# Designing a minibinder for enoyl-CoA hydratase domain-containing protein 3

The target is enoyl-CoA hydratase domain-containing protein 3, mitochondrial.

Target sequence: MHRDDAGDTSRSSTGHCLGAGCGTRAGCQLVAACDLAVASSTARFGTPGVKIGLFCSTPMVALSRAIGRKRVLRMLLTGEMIDAVTAETWGLINLVAEPQTLTEVTRSLAETVAGASALTLATGKEAFYRQIELSEDEAYRQMQETMAVNATTYDAQEGITAFLAKRPPVWQHR

Starting binder: MRLTKESVERLIRERLGREDSPLEVIEEDLQIIIRKKNPKPGDLRSISIPYEEGQEVPEEDLEAVLRVLAR

Predicted structure:
């Protein structure tokens, strides 16, 4: 169905740039919006809307928050694709893996995250997404308070103790 | 397994349980996105895996990723 004529507008273009290509291309908005991304070395990334007379206005929101202005504008204004290594260097994705190791590399990253204190991650992720929208002065003010509170938790104290004793920490997520 | 929305959803059903899945799978523009439907604070909420068309991947690695996200 080219368009859902049943009137369901919930399927309107959400985060998609027109002409996100076939092959190894990926939707840049969705990649940029995820917590993490691990891409095959064969993946390509682009916002090719200008090649058909459209500007990729919705994808630019996530892209400009993930990578720098000149890099985003190059993609938006030219419609040219970038390769996986460039995307990694620019900060659009975290890691590049060969196709045969893609899920192995993805698994390793996920398990590393899973090994940290759930309380620390909860505090940190909530704070990260909050501070990034604040003015710099307000962000520092709030993050200093966040860090002070984090330092009083059981897991932060256990982490410091374990580090000094050269042993693995035992999290209690509190 | 072939890396598709359908195959990942099958793996979720077969390996993670028979009830309401905690995970959502999105396939767009040669990427698989796995998102947690109702994330708790601290959860890894989502991961994007841009892949090569027609790619086959080991089920055990993908299952491990799914279990981390489903925690």

All structures and binding effects here are computed estimates that experiments would have to confirm.

## 1. Positions 26 and 65

Binder Ile26, in a strand, has no steady target contact, while helical Val65 rests against target Thr106 and Arg107. What do Ile26Trp and Val65Leu do?

Result: Predicted affinity falls, and the starting design remains the incumbent. Trp26 reaches target Ser10 and Leu65 keeps valine's partners, but binder Asp61 stops packing against target Thr103, Glu104 and Arg107. That loss may outweigh the gains.

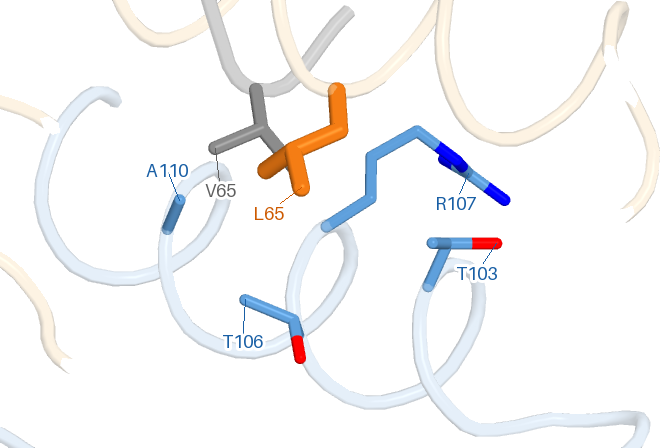
Val65Leu near target Thr106 and Arg107, with the old side chain gray, the new one orange and target residues blue. The close-ups each come from a single predicted structure, whose polar contacts are dashed; the discussion ignores those that don't recur across predictions.

## 2. Positions 2, 26, 48 and 50

Binder Arg2 and Ile26 lack steady contacts. Ser48 and Pro50 lie in the strand that pairs with the target's backbone, touching target Cys34 and Ala37, and Ala39 and Phe45, respectively. How do Arg2Lys, Ile26Trp, Ser48Ala and Pro50Lys fare?

Result: This candidate is expected to be a stronger binder and becomes the incumbent. Ala48 adds target Val31, Trp26 meets Ala6, and Lys50 gains Ala43 and a backbone hydrogen bond with Val38. Unlike proline, lysine has a backbone NH to donate, which plausibly improves strand pairing, though no mutation is tested alone.

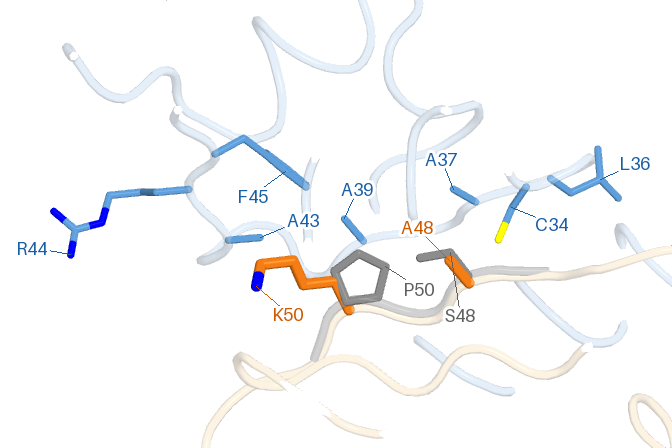
Pro50Lys and Ser48Ala beside target Cys34, Ala37, Ala39 and Phe45.

## 3. Positions 30, 45 and 62

Binder Arg45, in a loop, forms a salt bridge with target Asp35 but sits near the like charge of Lys125. Leu30 and Leu62 hold no steady contacts. What follows from Leu30Gly, Arg45Tyr and Leu62Phe?

Result: Predicted affinity rises, and all three are carried forward. The binder shifts, with Tyr45 lying against target Ala110 and Val113, Phe62 grazing Thr103, and Trp26 reaching Ala26 and Leu30. Covering a nonpolar patch and removing a repulsion may be worth more than the salt bridge.

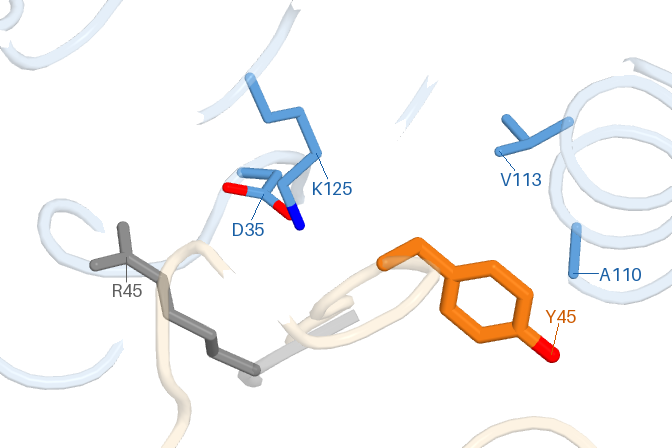
Arg45Tyr with target Asp35, Ala110, Val113 and Lys125, the old binder laid onto the new pose.

## 4. Positions 26, 46 and 64

Binder Trp26 covers target Gly15, Thr24, Ala26 and Leu30. Ser46, in the pairing strand, hydrogen-bonds with target Asp35, and Ala64 brushes Arg107. What happens with Trp26Ile, Ser46Ala and Ala64Arg?

Result: The set is predicted to be very damaging, so the incumbent stays. The binder cannot be placed reliably. Losing tryptophan's broad surface or serine's hydroxyl could be responsible, as could a positive charge near target Arg107.

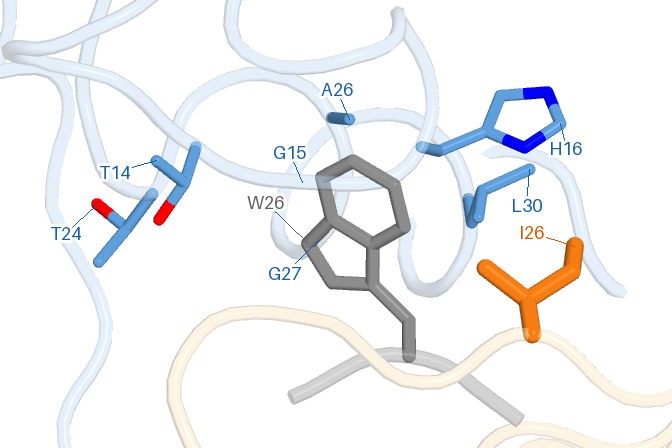
Trp26Ile near target Gly15, Thr24, Ala26 and Leu30.

## 5. Positions 43, 47, 50 and 62

Binder Asp43 has a backbone hydrogen bond to target Lys125. Ile47 contacts target Leu36 and Ala110, Lys50 lies over Ala39, Ala43 and Phe45, and Phe62 skims Thr103. How do Asp43Ser, Ile47Lys, Lys50Gln and Phe62Ile compare?

Result: The candidate is expected to be a much weaker binder and is dropped. Its position on the target is uncertain. One suspect is Lys47, which brings a charge to a hydrophobic contact.

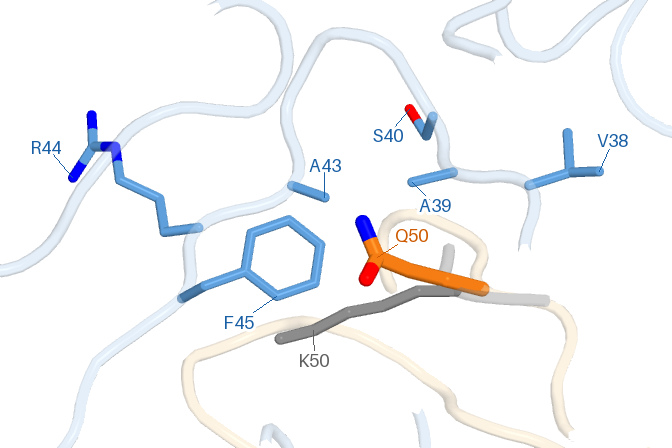
Lys50Gln, laid onto the incumbent's pose, with target Ala39, Ala43 and Phe45.

## 6. Positions 33, 46 and 49

These binder strand residues all meet the target: Ile33 at Gly27 and Val31, Ser46 at Cys34 and Asp35, and Ile49 at Thr106. What is the effect of Ile33Leu, Ser46Trp and Ile49Gly?

Result: Predicted affinity falls sharply, leaving the incumbent in place. No dependable binding arrangement emerges. Tryptophan may crowd the backbone pairing, while glycine removes a packing side chain and could loosen the strand.

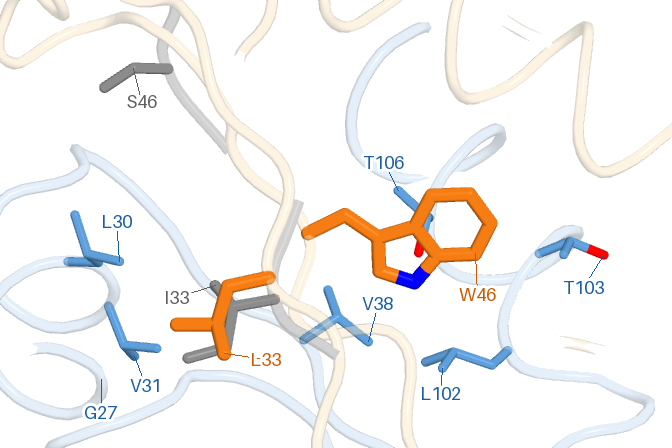
Ser46Trp and Ile33Leu, laid onto the incumbent's pose, with target Gly27, Leu30 and Val31.

## 7. Positions 41, 47, 50 and 55

Binder Pro41 meets target Lys125 and Tyr129, Ile47 meets Leu36 and Ala110, Lys50 pairs with Val38 and Ser40, and Gln55 touches Pro99. What comes of Pro41Trp, Ile47Phe, Lys50Trp and Gln55Tyr?

Result: Together they are predicted to be tolerated, with no real gain, and the incumbent stays. In a shifted pose, Trp41 contacts target Leu119 and Ala122, Phe47 adds Leu109, and Tyr55 keeps Pro99. Trp50 retains the pairing and reaches target Arg25 and Ala26. Binder Trp26 loses target Ala26 and Leu30, so gains and losses may cancel.

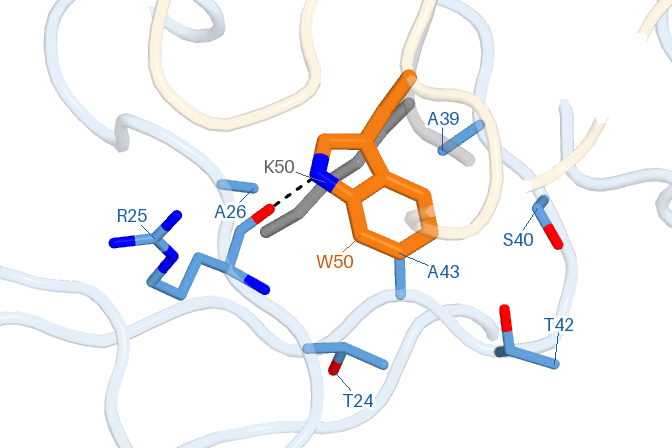
Lys50Trp among target Arg25, Ala26, Ala39 and Ala43.

## 8. Positions 45 and 62

Binder Tyr45 covers target Ala110 and Val113, and Phe62 has only a glancing contact with Thr103. What happens when Tyr45Arg and Phe62Leu restore the starting residues?

Result: The pair is predicted to be very harmful and is not kept. The binder moves, Arg45 returns to target Asp35 and the like-charged Lys125, and Leu62 has no steady partner. Gly30 alone evidently cannot sustain candidate 3's gain. Tyr45 seems the likelier contributor, given how little Phe62 touches.

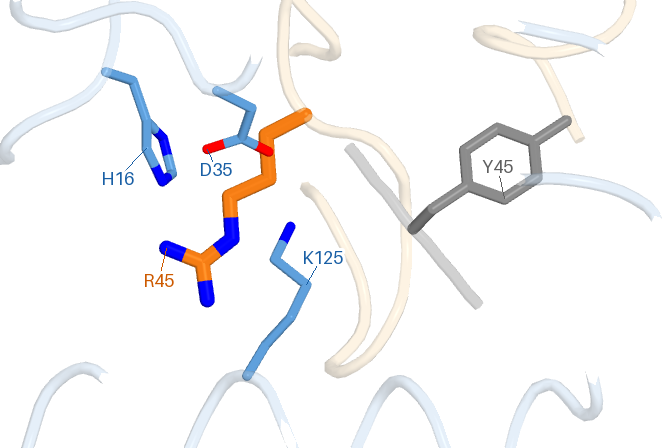
Tyr45Arg with target Asp35 and Lys125, the old binder laid onto the new pose.

## 9. Positions 24, 35, 37 and 49

Binder Arg35 lies against target Leu30 and Cys34, hydrogen-bonding to Leu30's backbone. Glu24 grazes target Gly15 and Leu30, Ile49 touches Thr106, and Lys37 has no steady contact. How do Glu24Arg, Arg35Lys, Lys37Gln and Ile49Leu perform?

Result: A much weaker binder is expected, and the incumbent holds. With no trustworthy placement, the cause is unclear. Lysine may fail to reproduce arginine's hydrogen bond, and leucine generally favors strands less than isoleucine does.

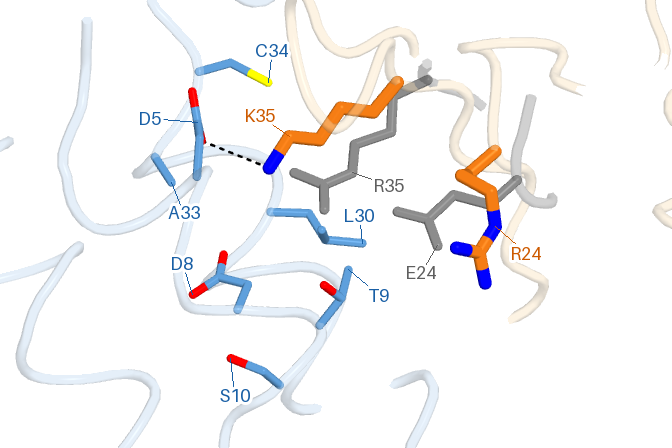
Arg35Lys and Glu24Arg with target Ser10, Leu30 and Cys34.

## 10. Positions 45 and 46

Binder Tyr45 sits on target Ala110 and Val113, while Ser46 bonds with Asp35 and Leu36. What do Tyr45Leu and Ser46Thr change?

Result: Predicted affinity falls steeply, and both are discarded. Yet Leu45 keeps tyrosine's partners and adds target Leu36, and Thr46 preserves serine's hydrogen bonds. The contacts do not explain this outcome.

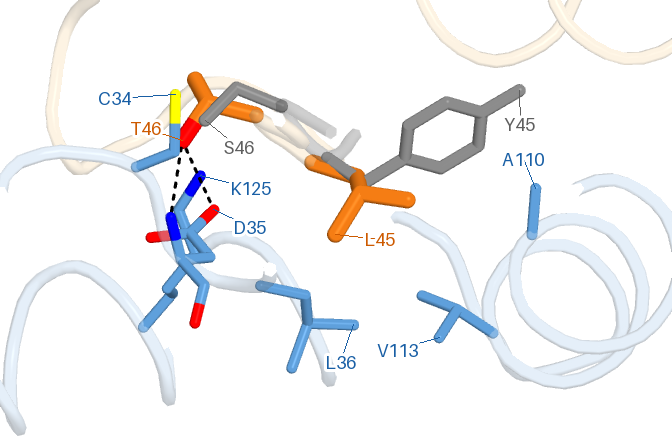
Ser46Thr and Tyr45Leu beside target Asp35, Leu36, Ala110 and Val113.

## 11. Positions 31, 43, 57 and 64

Binder Gln31 touches target Ala43 and hydrogen-bonds to Arg44's backbone. Asp43 bonds to target Lys125, Ala64 brushes Arg107, and Val57 lacks a steady partner. Where do Gln31Arg, Asp43Glu, Val57Met and Ala64Glu lead?

Result: These mutations are predicted to be highly damaging, so the incumbent remains. The binding geometry is unresolved. Arg31 might be repelled by target Arg44, but any of the four could contribute.

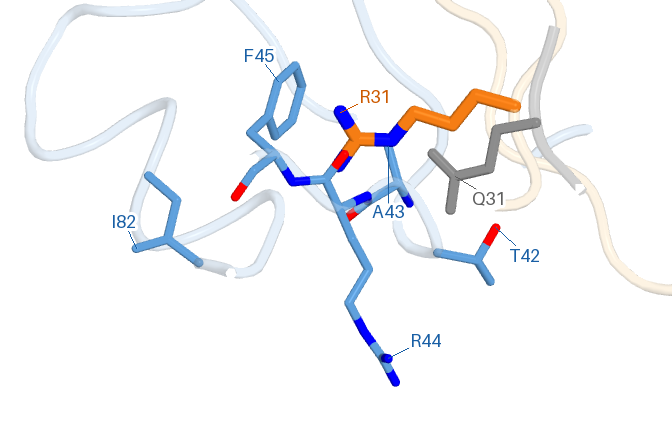
Gln31Arg, laid onto the incumbent's pose, near target Ala43 and Arg44.

## 12. Positions 33, 50, 51 and 57

Binder Ile33 contacts target Gly27 and Val31, Lys50 covers Ala39, Ala43 and Phe45, and Tyr51 touches Leu102. Val57 has no steady contact. How do Ile33Val, Lys50Tyr, Tyr51Ile and Val57Ile fare?

Result: The candidate is expected to bind far more weakly and is set aside. The pose changes: Tyr50 and Ile51 engage target Gly21 to Gly23, Ile57 reaches Thr103, and Val33 only skims Leu18. The new contacts apparently cannot replace those lost by Ile33 and by binder Trp26, which leaves target Ala26 and Leu30.

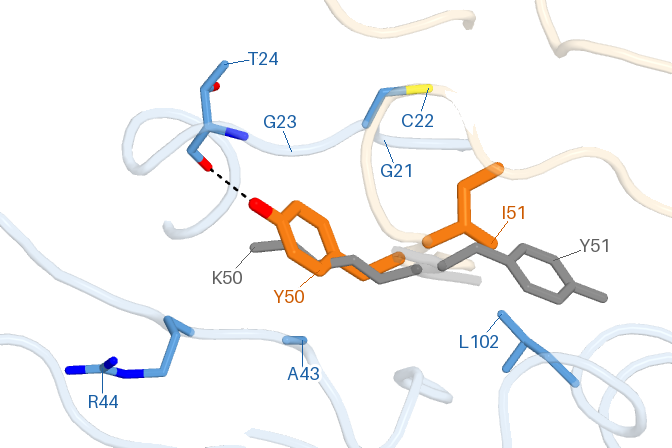
Lys50Tyr and Tyr51Ile with target Gly21, Cys22, Gly23 and Leu102.

## 13. Positions 61 and 65

In the binder's second helix, Asp61 lightly contacts target Thr103 and Arg107, and Val65 rests on Thr103. What is the effect of Asp61Glu and Val65Leu?

Result: The pair is predicted to be helpful, giving a new incumbent. Glu61 only grazes target Thr103, whereas Leu65 spans Thr103, Thr106 and Arg107. The longer leucine probably fills the gap between the helices better. Val65Leu also appears in candidate 1, where predicted affinity falls, so its value may depend on the pose and accompanying mutations.

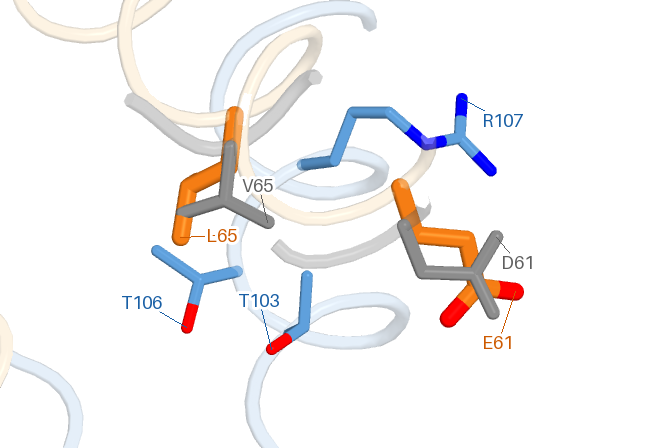
Val65Leu and Asp61Glu facing target Thr103, Thr106 and Arg107.

## 14. Positions 48 and 65

Binder Ala48 faces target Val31 and Cys34 from the pairing strand, and Leu65 lies along Thr103, Thr106 and Arg107. What follows from Ala48Lys and Leu65Phe?

Result: Predicted affinity falls a long way, and neither is retained. The complex cannot be modelled with confidence. Lysine may bury a charge in a tight nonpolar site, and phenylalanine may be too bulky between the helices.

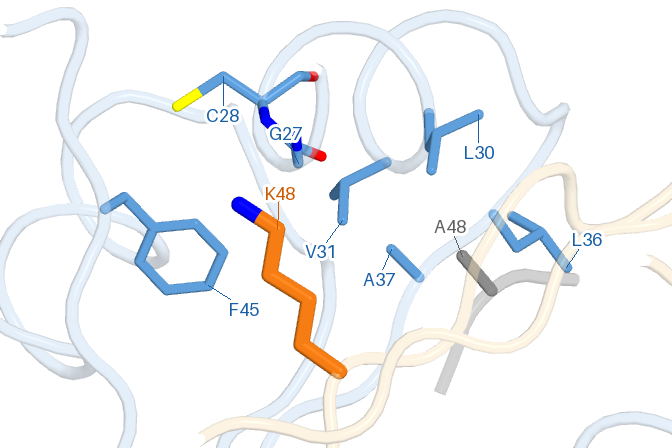
Ala48Lys, laid onto the incumbent's pose, near target Val31, Leu36 and Ala37.

## 15. Positions 35, 48 and 68

Binder Arg35 hydrogen-bonds to target Leu30's backbone, Ala48 touches Val31 and Cys34, and helical Val68 meets Ala110. How do Arg35Leu, Ala48Tyr and Val68Trp compare?

Result: The combination is predicted to be very harmful, and the incumbent stands. Tyr48 adds target Leu30, Ala37 and Phe45, and Trp68 adds Glu111 and Ala114. However, Leu35 loses the hydrogen bond, the pose shifts, and binder Ile33 leaves target Gly27 and Val31. The tyrosine may be crowding it out.

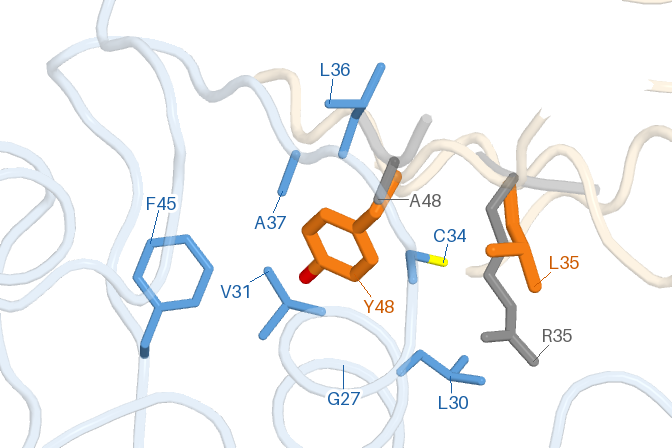
Ala48Tyr and Arg35Leu with target Leu30, Val31, Cys34 and Phe45.

## 16. Positions 45 and 50

Binder Tyr45 covers target Ala110, Val113 and Ala114. Lys50 pairs with target Val38 and Ser40 and hydrogen-bonds to Arg44's backbone. What do Tyr45Arg and Lys50Phe do?

Result: This is expected to be a far weaker binder, so the incumbent stays. Arg45 finds no steady partner. Phe50 keeps the pairing but loses the Arg44 bond, and takes over target Gly27 and Val31 from binder Ile33. As in candidate 8, removing Tyr45 probably contributes.

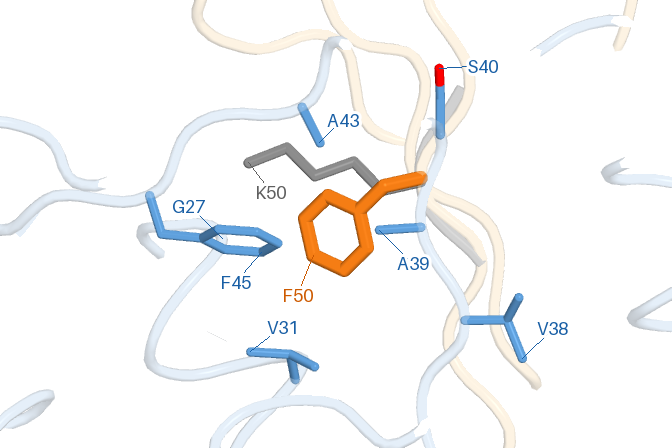
Lys50Phe near target Gly27, Val31, Ala39 and Phe45.

## 17. Positions 42, 46 and 50

Binder Gly42, in a loop, brushes target Ala122. Ser46 pairs with target Asp35 and Leu36, and Lys50 with Val38 and Ser40. What happens with Gly42Tyr, Ser46His and Lys50Trp?

Result: Predicted affinity falls heavily, and the candidate is rejected. The binder shifts and both strand positions lose their pairing. His46 merely grazes target Lys125, Trp50 touches Val31, and Tyr42 still only brushes Ala122. Because Trp50 pairs normally in candidate 7, His46 is a likelier cause.

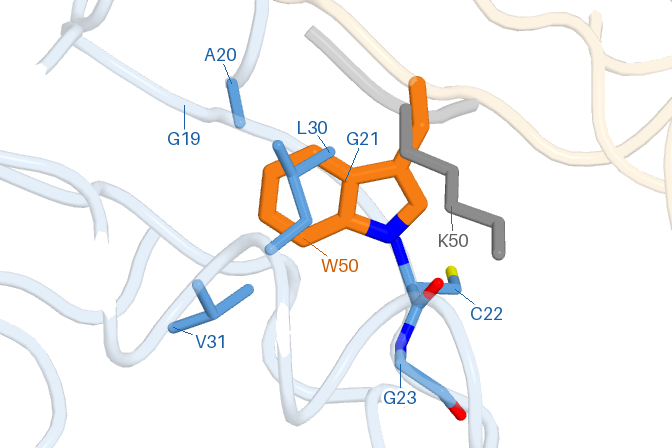
Lys50Trp with target Leu30 and Val31, the old binder laid onto the new pose.

## What the predictions favor

Candidate 13 is the best design overall, with a confidently modelled interface and much higher predicted affinity than the starting binder. It combines the mutations of candidates 2, 3 and 13.

Final binder: MKLTKESVERLIRERLGREDSPLEVWEEDGQIIIRKKNPKPGDLYSIAIKYEEGQEVPEEEFEALLRVLAR

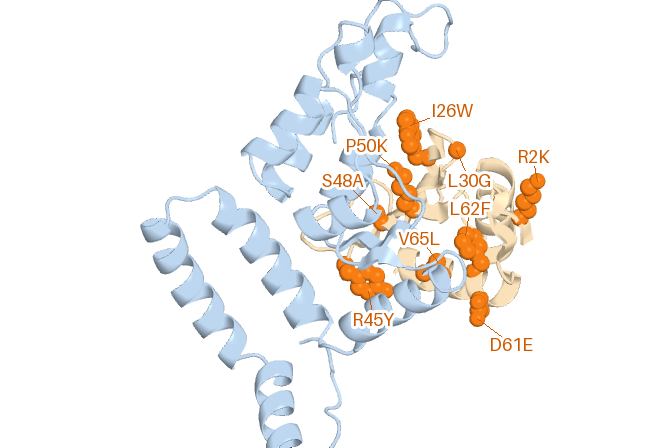
The final complex, with the target pale blue, the binder pale orange and side chains that differ from the start as orange spheres.

The predictions favor a binder strand at positions 46 to 50 that pairs with the target's backbone from Asp35 to Ser40. They favor small side chains at Ser46 and Ala48, hydrophobic ones at Ile47 and Ile49, and lysine at 50, offering both a backbone NH and a long chain to lie over target Ala39 and Phe45.

Around that strand, they favor aromatic Tyr45 on target Ala110, Val113 and Ala114, and medium-sized, nonpolar Leu65 against Thr103, Thr106 and Arg107. Binder Trp26 and Ile33 supply nonpolar cover between target Ala26 and Val31, while binder Gln31 and Arg35 hydrogen-bond to the target's backbone.

Since mutations always come in groups, individual preferences remain inferences. The predictions argue against arginine at binder position 45, bulk at 46 or 48, charge at 47 or 48, and added contacts that displace Ile33 or break the strand pairing.